# Shaping a minibinder against a flavodoxin-like protein

Target, a flavodoxin-like domain-containing protein from Actinomycetota: MRILVAVATRHGATREIAENIATAATSALTDAGVWSEVEVRDASLVTSTDGFDAVVVGSAVYMGHWLDPATKFAEAFEVELRRVPVWVFSSGPVGDRDHPTDEPAGAADMVMRLGARGHRLFGGKIDRHALRLPERAMVAALRVKDGDYRDWPSIRAWGREIGMSLAKAEVAGSAS

Starting binder, 64 residues: STPEERYAERVLMALAAYVFALDRLKRQGKEGSKEYKDLDRAKEAFIAEHPKTLGQILTDIANR

In silico complex, binder last:
Amino acid sequence: MRILVAVATRHGATREIAENIATAATSALTDAGVWSEVEVRDASLVTSTDGFDAVVVGSAVYMGHWLDPATKFAEAFEVELRRVPVWVFSSGPVGDRDHPTDEPAGAADMVMRLGARGHRLFGGKIDRHALRLPERAMVAALRVKDGDYRDWPSIRAWGREIGMSLAKAEVAGSAS
Amino acid sequence: STPEERYAERVLMALAAYVFALDRLKRQGKEGSKEYKDLDRAKEAFIAEHPKTLGQILTDIANR
């Protein structure tokens, strides 16, 4: 079982999510007795999806949109991706119930275009020391607290769900 | 930069200007004044008028 996790990120927060999904999927496949190789790659560096049995596509969200490398990856490999199991994730919103953020523009279209089995939206990370002064003012005015809003238990649970789904499909395919 | 990025920057800078002006009034001991209260109300109205753009900027900075 070979799985590609193709990810677009600016500064690594979304790649950390991708790596945790990969580790959790590997753990689930191992527990089921299914050999696996799970590879995390920058979406812009992927030149072929040949030889992968499943794909996870993820992107940070910028200005309400996926980053271009993820969009271009999906467009370039749409035909191939429709032939294998695909999962999609977005990262970037910071959440409490007082400051909701919208789904990324075109997320539903991407799910439909790729025939994805699911889409998840995961939180981001706020570090005020990395912010320009106007951005710090905005975060204060919106009453958003610093922190890691990436729900790691949920991220790992989703990675395990992906791995368990693929393990079940592998066993069913072997019985034919 | 795109038109959306330029617009978002204008919205960000406008909100920051409210915050900086309120901080200035507070440092002057005017936190209880009508001027402070009116400006704070205008800031909250500005936030309420730009939920999508502010949400997009917040999402962007959370991905850094």

The site combines a largely hydrophobic target helix, Leu133 to Leu142, with loops and strand ends around target His11, Tyr62, Gly92 and Lys125. The binder has three helices. Every structure and binding outcome here is computed, not measured.

Each variant is made from the parent, the best design so far. Residues belong to the binder unless marked as the target's.

## Helix 1 and accompanying positions

Problem: Identify the impact of Leu12 to Phe and Arg64 to Ser on predicted binding strength.

Solution: Predicted strength decreases sharply. In the parent, Leu12 rests against target Pro134, Glu135 and Met138, while Arg64 forms a salt bridge with that glutamate. The variant cannot be placed reliably, so crowding by the ring is only a possibility.

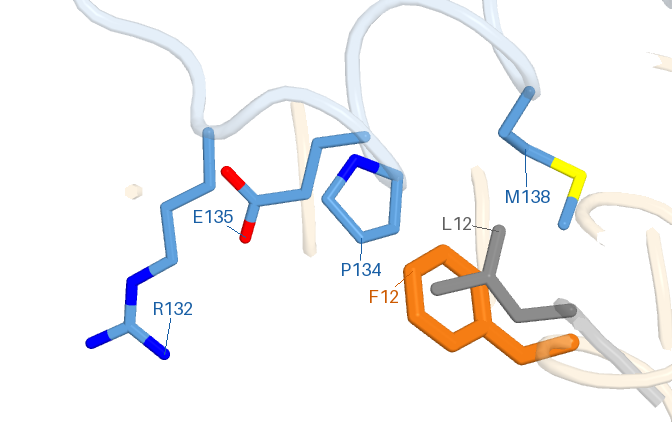
Leu12 to Phe beside target Pro134, Glu135 and Met138, with the old side chain gray, the new orange and target residues blue. In every panel, a dashed line is a polar contact in that particular model; the text counts only contacts that most of the models share.

Problem: What happens to binding with Ala16 to Ile and Glu44 to Gly?

Solution: It is predicted to go far down. The parent's Ala16 touches target Pro134, and Glu44 pairs with target Arg143. No dependable complex emerges; isoleucine may be too bulky, and glycine may loosen helix 2.

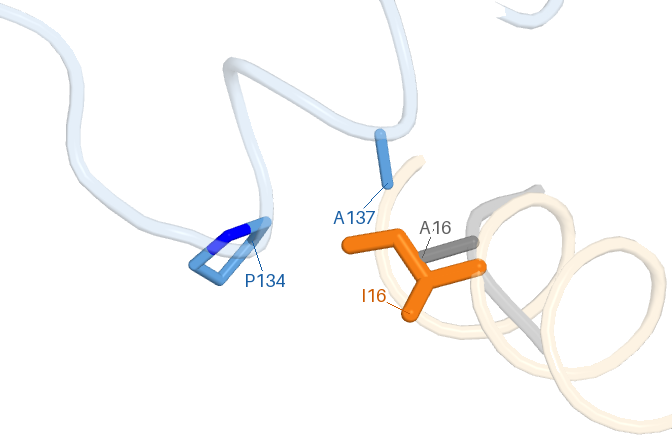
Ala16 to Ile beside target Pro134 and Ala137.

Problem: What is your verdict on Leu15 to Val with Val19 to Met: help, hindrance or neither?

Solution: Neither, in the prediction, so the parent stays. Position 15 keeps target Met138 but loses Ala141, while position 19 extends from target Ala137 to Ala140 and Ala141. The longer side chain may compensate for the shorter.

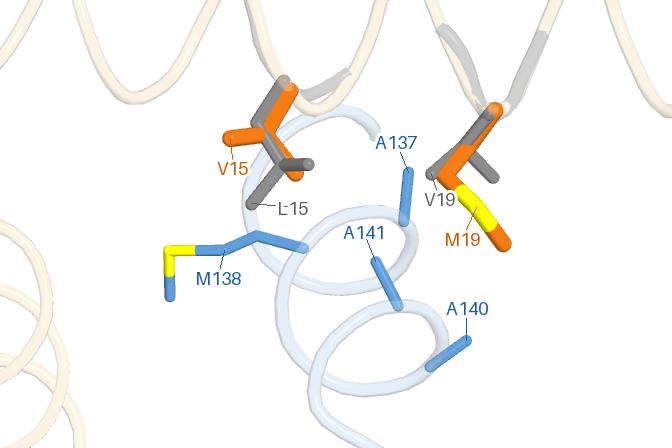
Val19 to Met and Leu15 to Val near target Ala137, Met138, Ala140 and Ala141, with the old binder overlaid on the new pose.

Problem: Does Glu9 to Tyr with Leu12 to Arg enhance affinity over the parent?

Solution: No, predicted affinity is diminished. Tyr9 gives up the salt bridge to target Arg132, and Arg12 retains only target Met138 among leucine's partners. The binder also shifts, perhaps because a charged side chain suits this mostly nonpolar patch poorly.

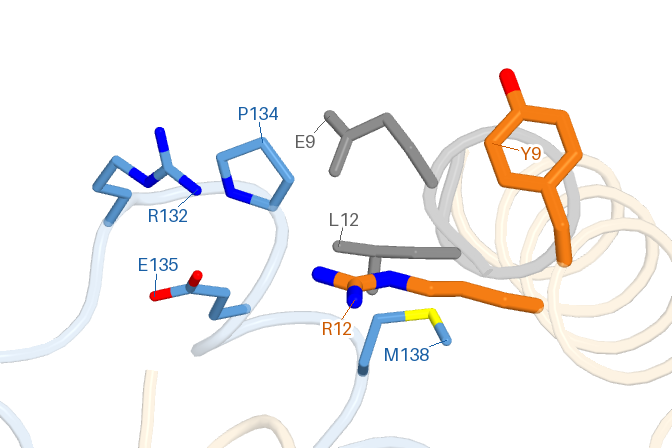
Leu12 to Arg and Glu9 to Tyr beside target Arg132, Pro134, Glu135 and Met138.

## Helix 3 and the C-terminus

Problem: Identify the impact of Asn63 to Thr and Arg64 to Tyr.

Solution: Predicted binding strength is essentially unaffected, and the parent stays. Thr63 keeps a hydrogen bond to the target Val61 backbone but loses those to target Ser91 and Gly92. Tyr64 trades the salt bridge for contact with target Leu131, which may offset the losses.

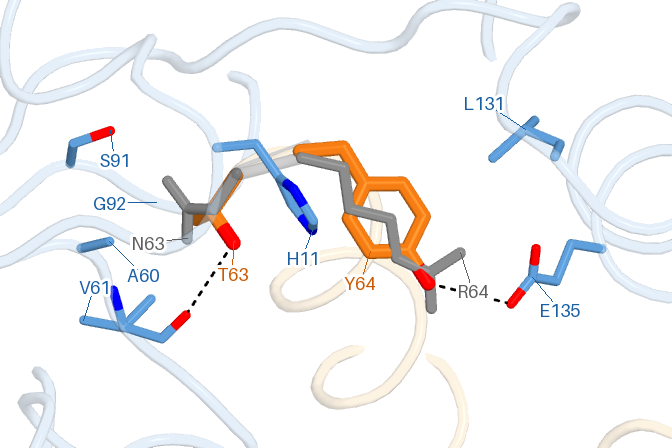
Asn63 to Thr and Arg64 to Tyr among target His11, Val61, Ser91, Leu131 and Glu135.

Problem: What happens to binding with Ile57 to Phe and Asp60 to Asn?

Solution: It is predicted to go up, and both mutations carry forward. Phe57 keeps target Met138 and adds Glu135. Asn60 still touches target Tyr62 and gains a hydrogen bond to the target Met63 backbone. Fuller packing, the neutral amide or both could be responsible.

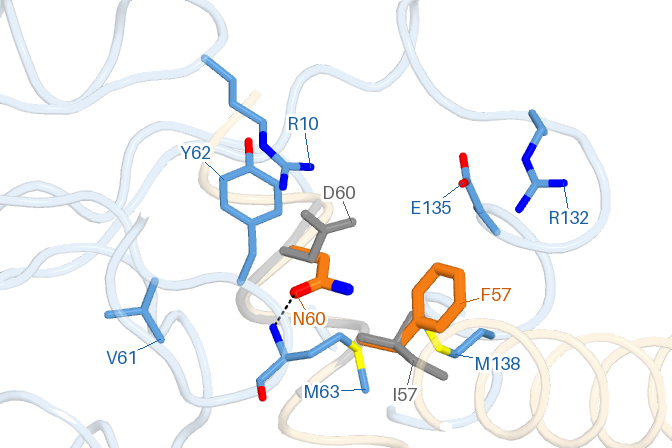
Asp60 to Asn and Ile57 to Phe near target Tyr62, Met63, Glu135 and Met138.

Problem: Is Leu58 to Val with Arg64 to His a help, a hindrance or neither?

Solution: A major hindrance to predicted binding. Leu58 nestles among target Val94, Met138, Leu142 and Val144, whereas valine reaches only the last. His64 lacks the salt bridge to target Glu135, but so did the tolerated tyrosine, making the underfilled hydrophobic pocket a plausible cause.

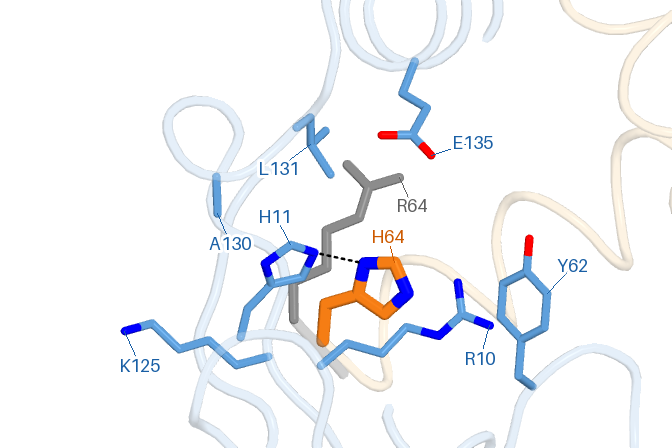
Arg64 to His near target His11, Ala130 and Glu135.

Problem: Does Gly55 to Tyr with Ile61 to Val enhance affinity?

Solution: Yes, modelled affinity is enhanced, and this becomes the parent. Glycine only grazed the target, while Tyr55 lies against target His99 and Leu142. The binder's Val61 keeps target Glu135 but loses Leu131, and Glu5 gains a salt bridge to target Arg10. Tyrosine may add useful surface and steady the helix, though its effect is not isolated.

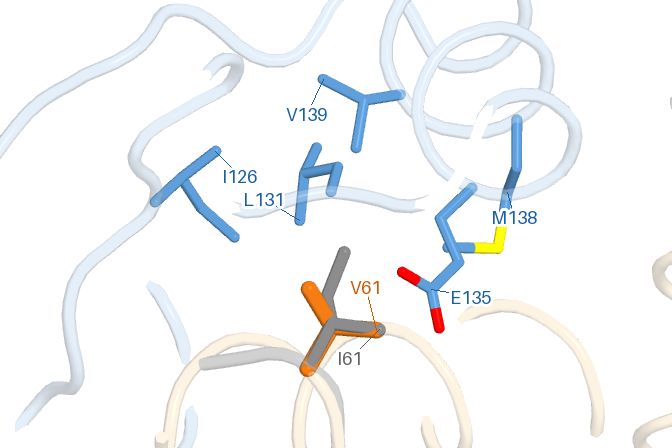
Ile61 to Val beside target Ile126, Leu131 and Glu135.

Problem: Identify the impact of Glu44 to Asp and Arg64 to Leu.

Solution: Computed binding strength decreases greatly. The shorter Asp44 no longer pairs with target Arg143. Leu64 loses the bridge to target Glu135 and merely brushes target His11, apparently without the compensation tyrosine offered.

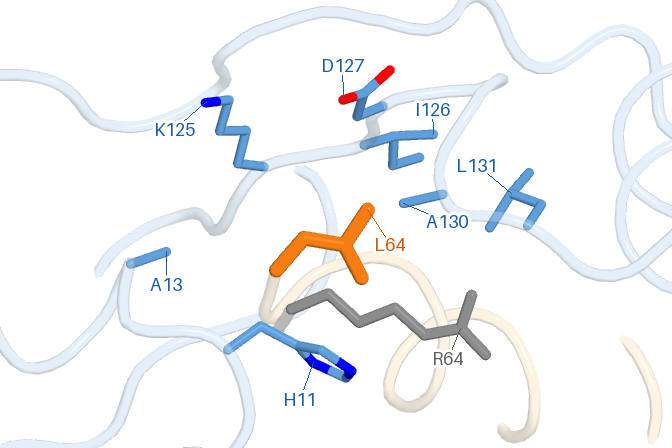
Arg64 to Leu near target His11, Ala13 and Lys125.

## The tip of helix 3 and the target loops

Problem: What happens to binding with Glu9 to Asn and Ala62 to Val?

Solution: It is expected to drop steeply. Neutral Asn9 forfeits the salt bridge to target Arg132. Val62 keeps alanine's contacts and adds target Gly92, Val94 and Ile126, but extra contacts in a tight space may signal crowding.

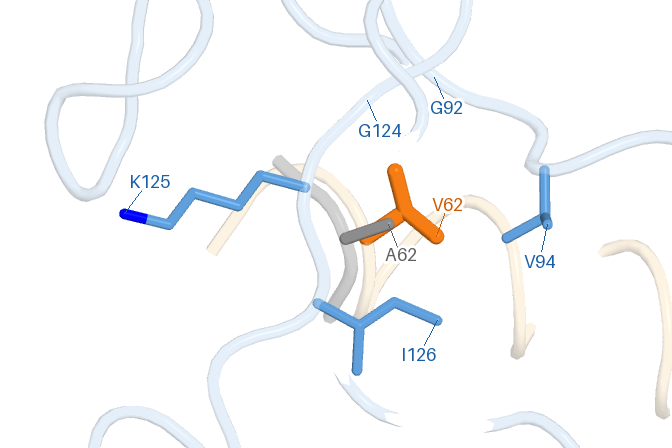
Ala62 to Val among target Gly92, Val94, Gly124, Lys125 and Ile126.

Problem: Your verdict on Glu49 to Asp with Ala62 to Gly: help, hindrance or neither?

Solution: A help to predicted binding, and both mutations are kept. Position 49 has no lasting target contact before or after. Gly62 loses contact with target Gly124 but preserves the backbone hydrogen bond with target Lys125. The contacts do not explain the gain; glycine may let the backbone settle more comfortably.

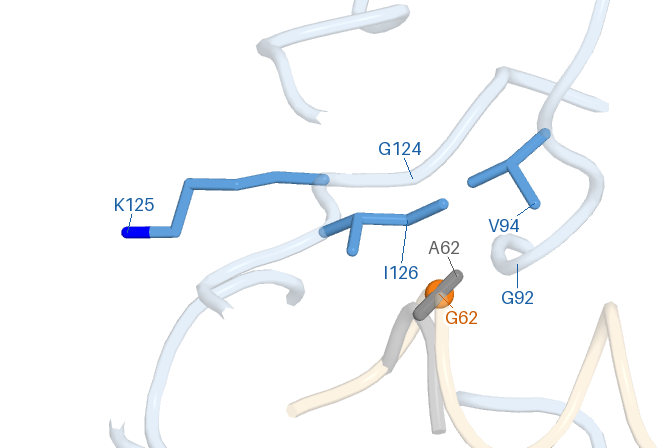
Ala62 to Gly beside target Gly124, Lys125 and Ile126.

Problem: Does Asn60 to Trp with Asn63 to Ser enhance affinity?

Solution: No, expected affinity is diminished. Trp60 reaches target Arg10 and Leu67 but sacrifices the hydrogen bond to target Met63. Ser63 only touches target Ala60, losing bonds to target Thr14, Val61, Tyr62 and Ser91. Added bulk seems a poor substitute for these polar links.

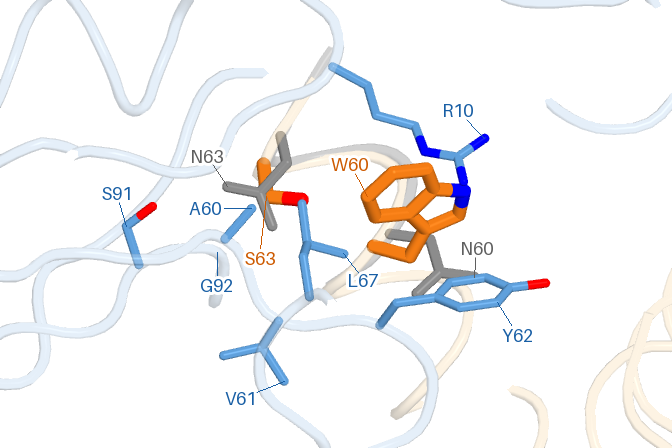
Asn63 to Ser and Asn60 to Trp near target Arg10, Ala60, Tyr62, Leu67 and Ser91.

Problem: Identify the impact of Leu54 to Thr and Gly62 to Ala.

Solution: Predicted binding strength decreases sharply. Thr54 keeps target Leu142, but both it and Leu58 lose target Met138. Ala62 retains the bond to target Lys125. Since earlier parents carried alanine, thinner hydrophobic packing probably contributes.

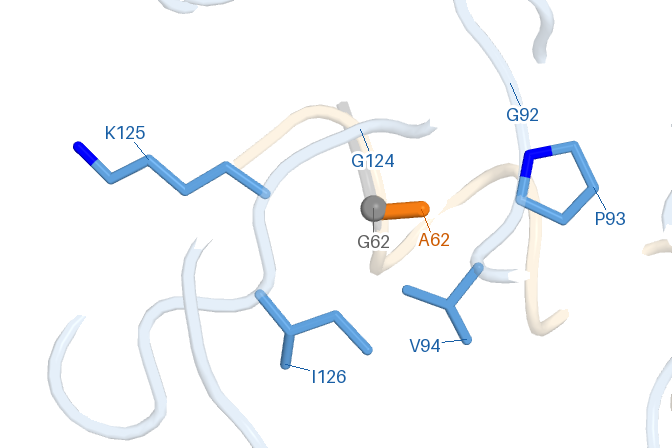
Gly62 to Ala beside target Gly92, Gly124 and Lys125.

Problem: What happens to binding with Thr59 to Val and Asn63 to Thr?

Solution: It is predicted to go far down. Val59 loses target Gly92, and Thr63 keeps only the hydrogen bond to target Val61. Thr63 was tolerated earlier alongside Tyr64, so the cost may depend on its neighbours or on removing the hydroxyl at position 59.

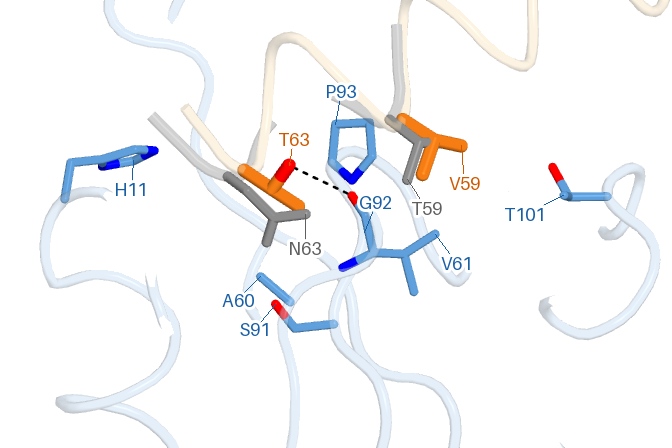
Asn63 to Thr and Thr59 to Val among target Ala60, Val61, Ser91, Gly92 and Pro93.

Problem: Is Ala16 to Trp with Gly62 to Thr a help, a hindrance or neither?

Solution: A severe hindrance to predicted binding. The parent's small residues sit against target Pro134 and Lys125, respectively. Either replacement could clash, but the variant yields no trustworthy arrangement to inspect.

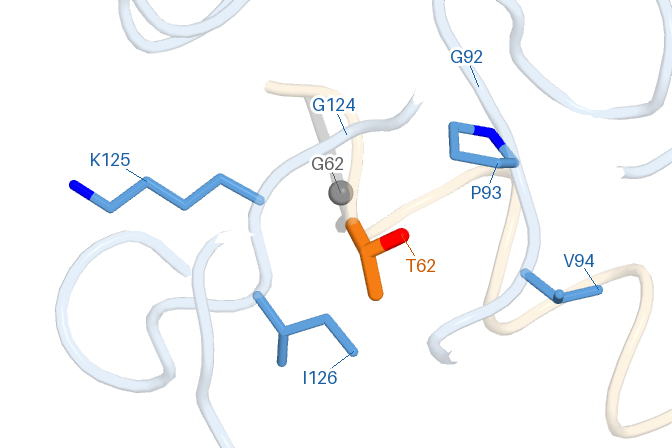
Gly62 to Thr beside target Gly92, Gly124 and Lys125.

Problem: Does Glu9 to Asp with Asn60 to Phe enhance affinity?

Solution: No, computed affinity is greatly diminished. Asp9 keeps its charge but scarcely reaches target Arg132. Phe60 contacts target Tyr62 and Glu135, yet its ring cannot replace the hydrogen bond to target Met63. Either loss may matter.

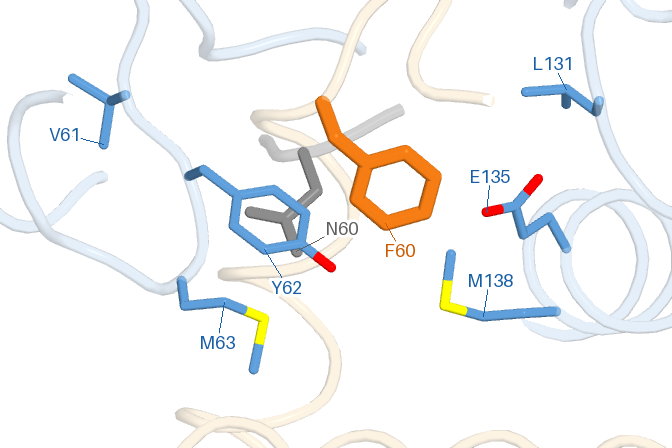
Asn60 to Phe near target Tyr62, Met63 and Glu135.

## What this target wants

The best design combines Glu49 to Asp, Gly55 to Tyr, Ile57 to Phe, Asp60 to Asn, Ile61 to Val and Ala62 to Gly. Its interface is confidently modelled, and it is predicted to bind far better than the start.

Its sequence: STPEERYAERVLMALAAYVFALDRLKRQGKEGSKEYKDLDRAKEAFIADHPKTLYQFLTNVGNR

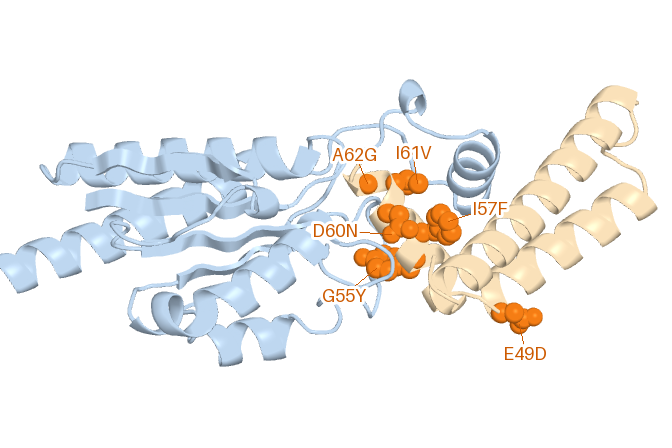
The whole final complex, with the target pale blue, the binder pale orange and side chains that differ from the start as orange spheres.

Because mutations come in pairs, individual preferences are inferences. The predictions favor hydrophobic cover around target Met138, supplied by Leu12, Leu54, Phe57 and Leu58, with Tyr55 reaching target His99. They favor amides at positions 60 and 63 for hydrogen bonding, and retain Thr59 and Val61 nearby. Close approaches appear to suit small residues: alanine at 16 and glycine at 62.

Around this core, the predictions favor long charged side chains, with Glu9, Glu44 and Arg64 meeting target Arg132, Arg143 and Glu135, respectively, although tyrosine at 64 is tolerated in one pairing. They disfavor shortening those glutamates, shrinking Leu54 or Leu58, placing charge or a ring at 12, putting aromatics at 60, and adding bulk at 16 or 62.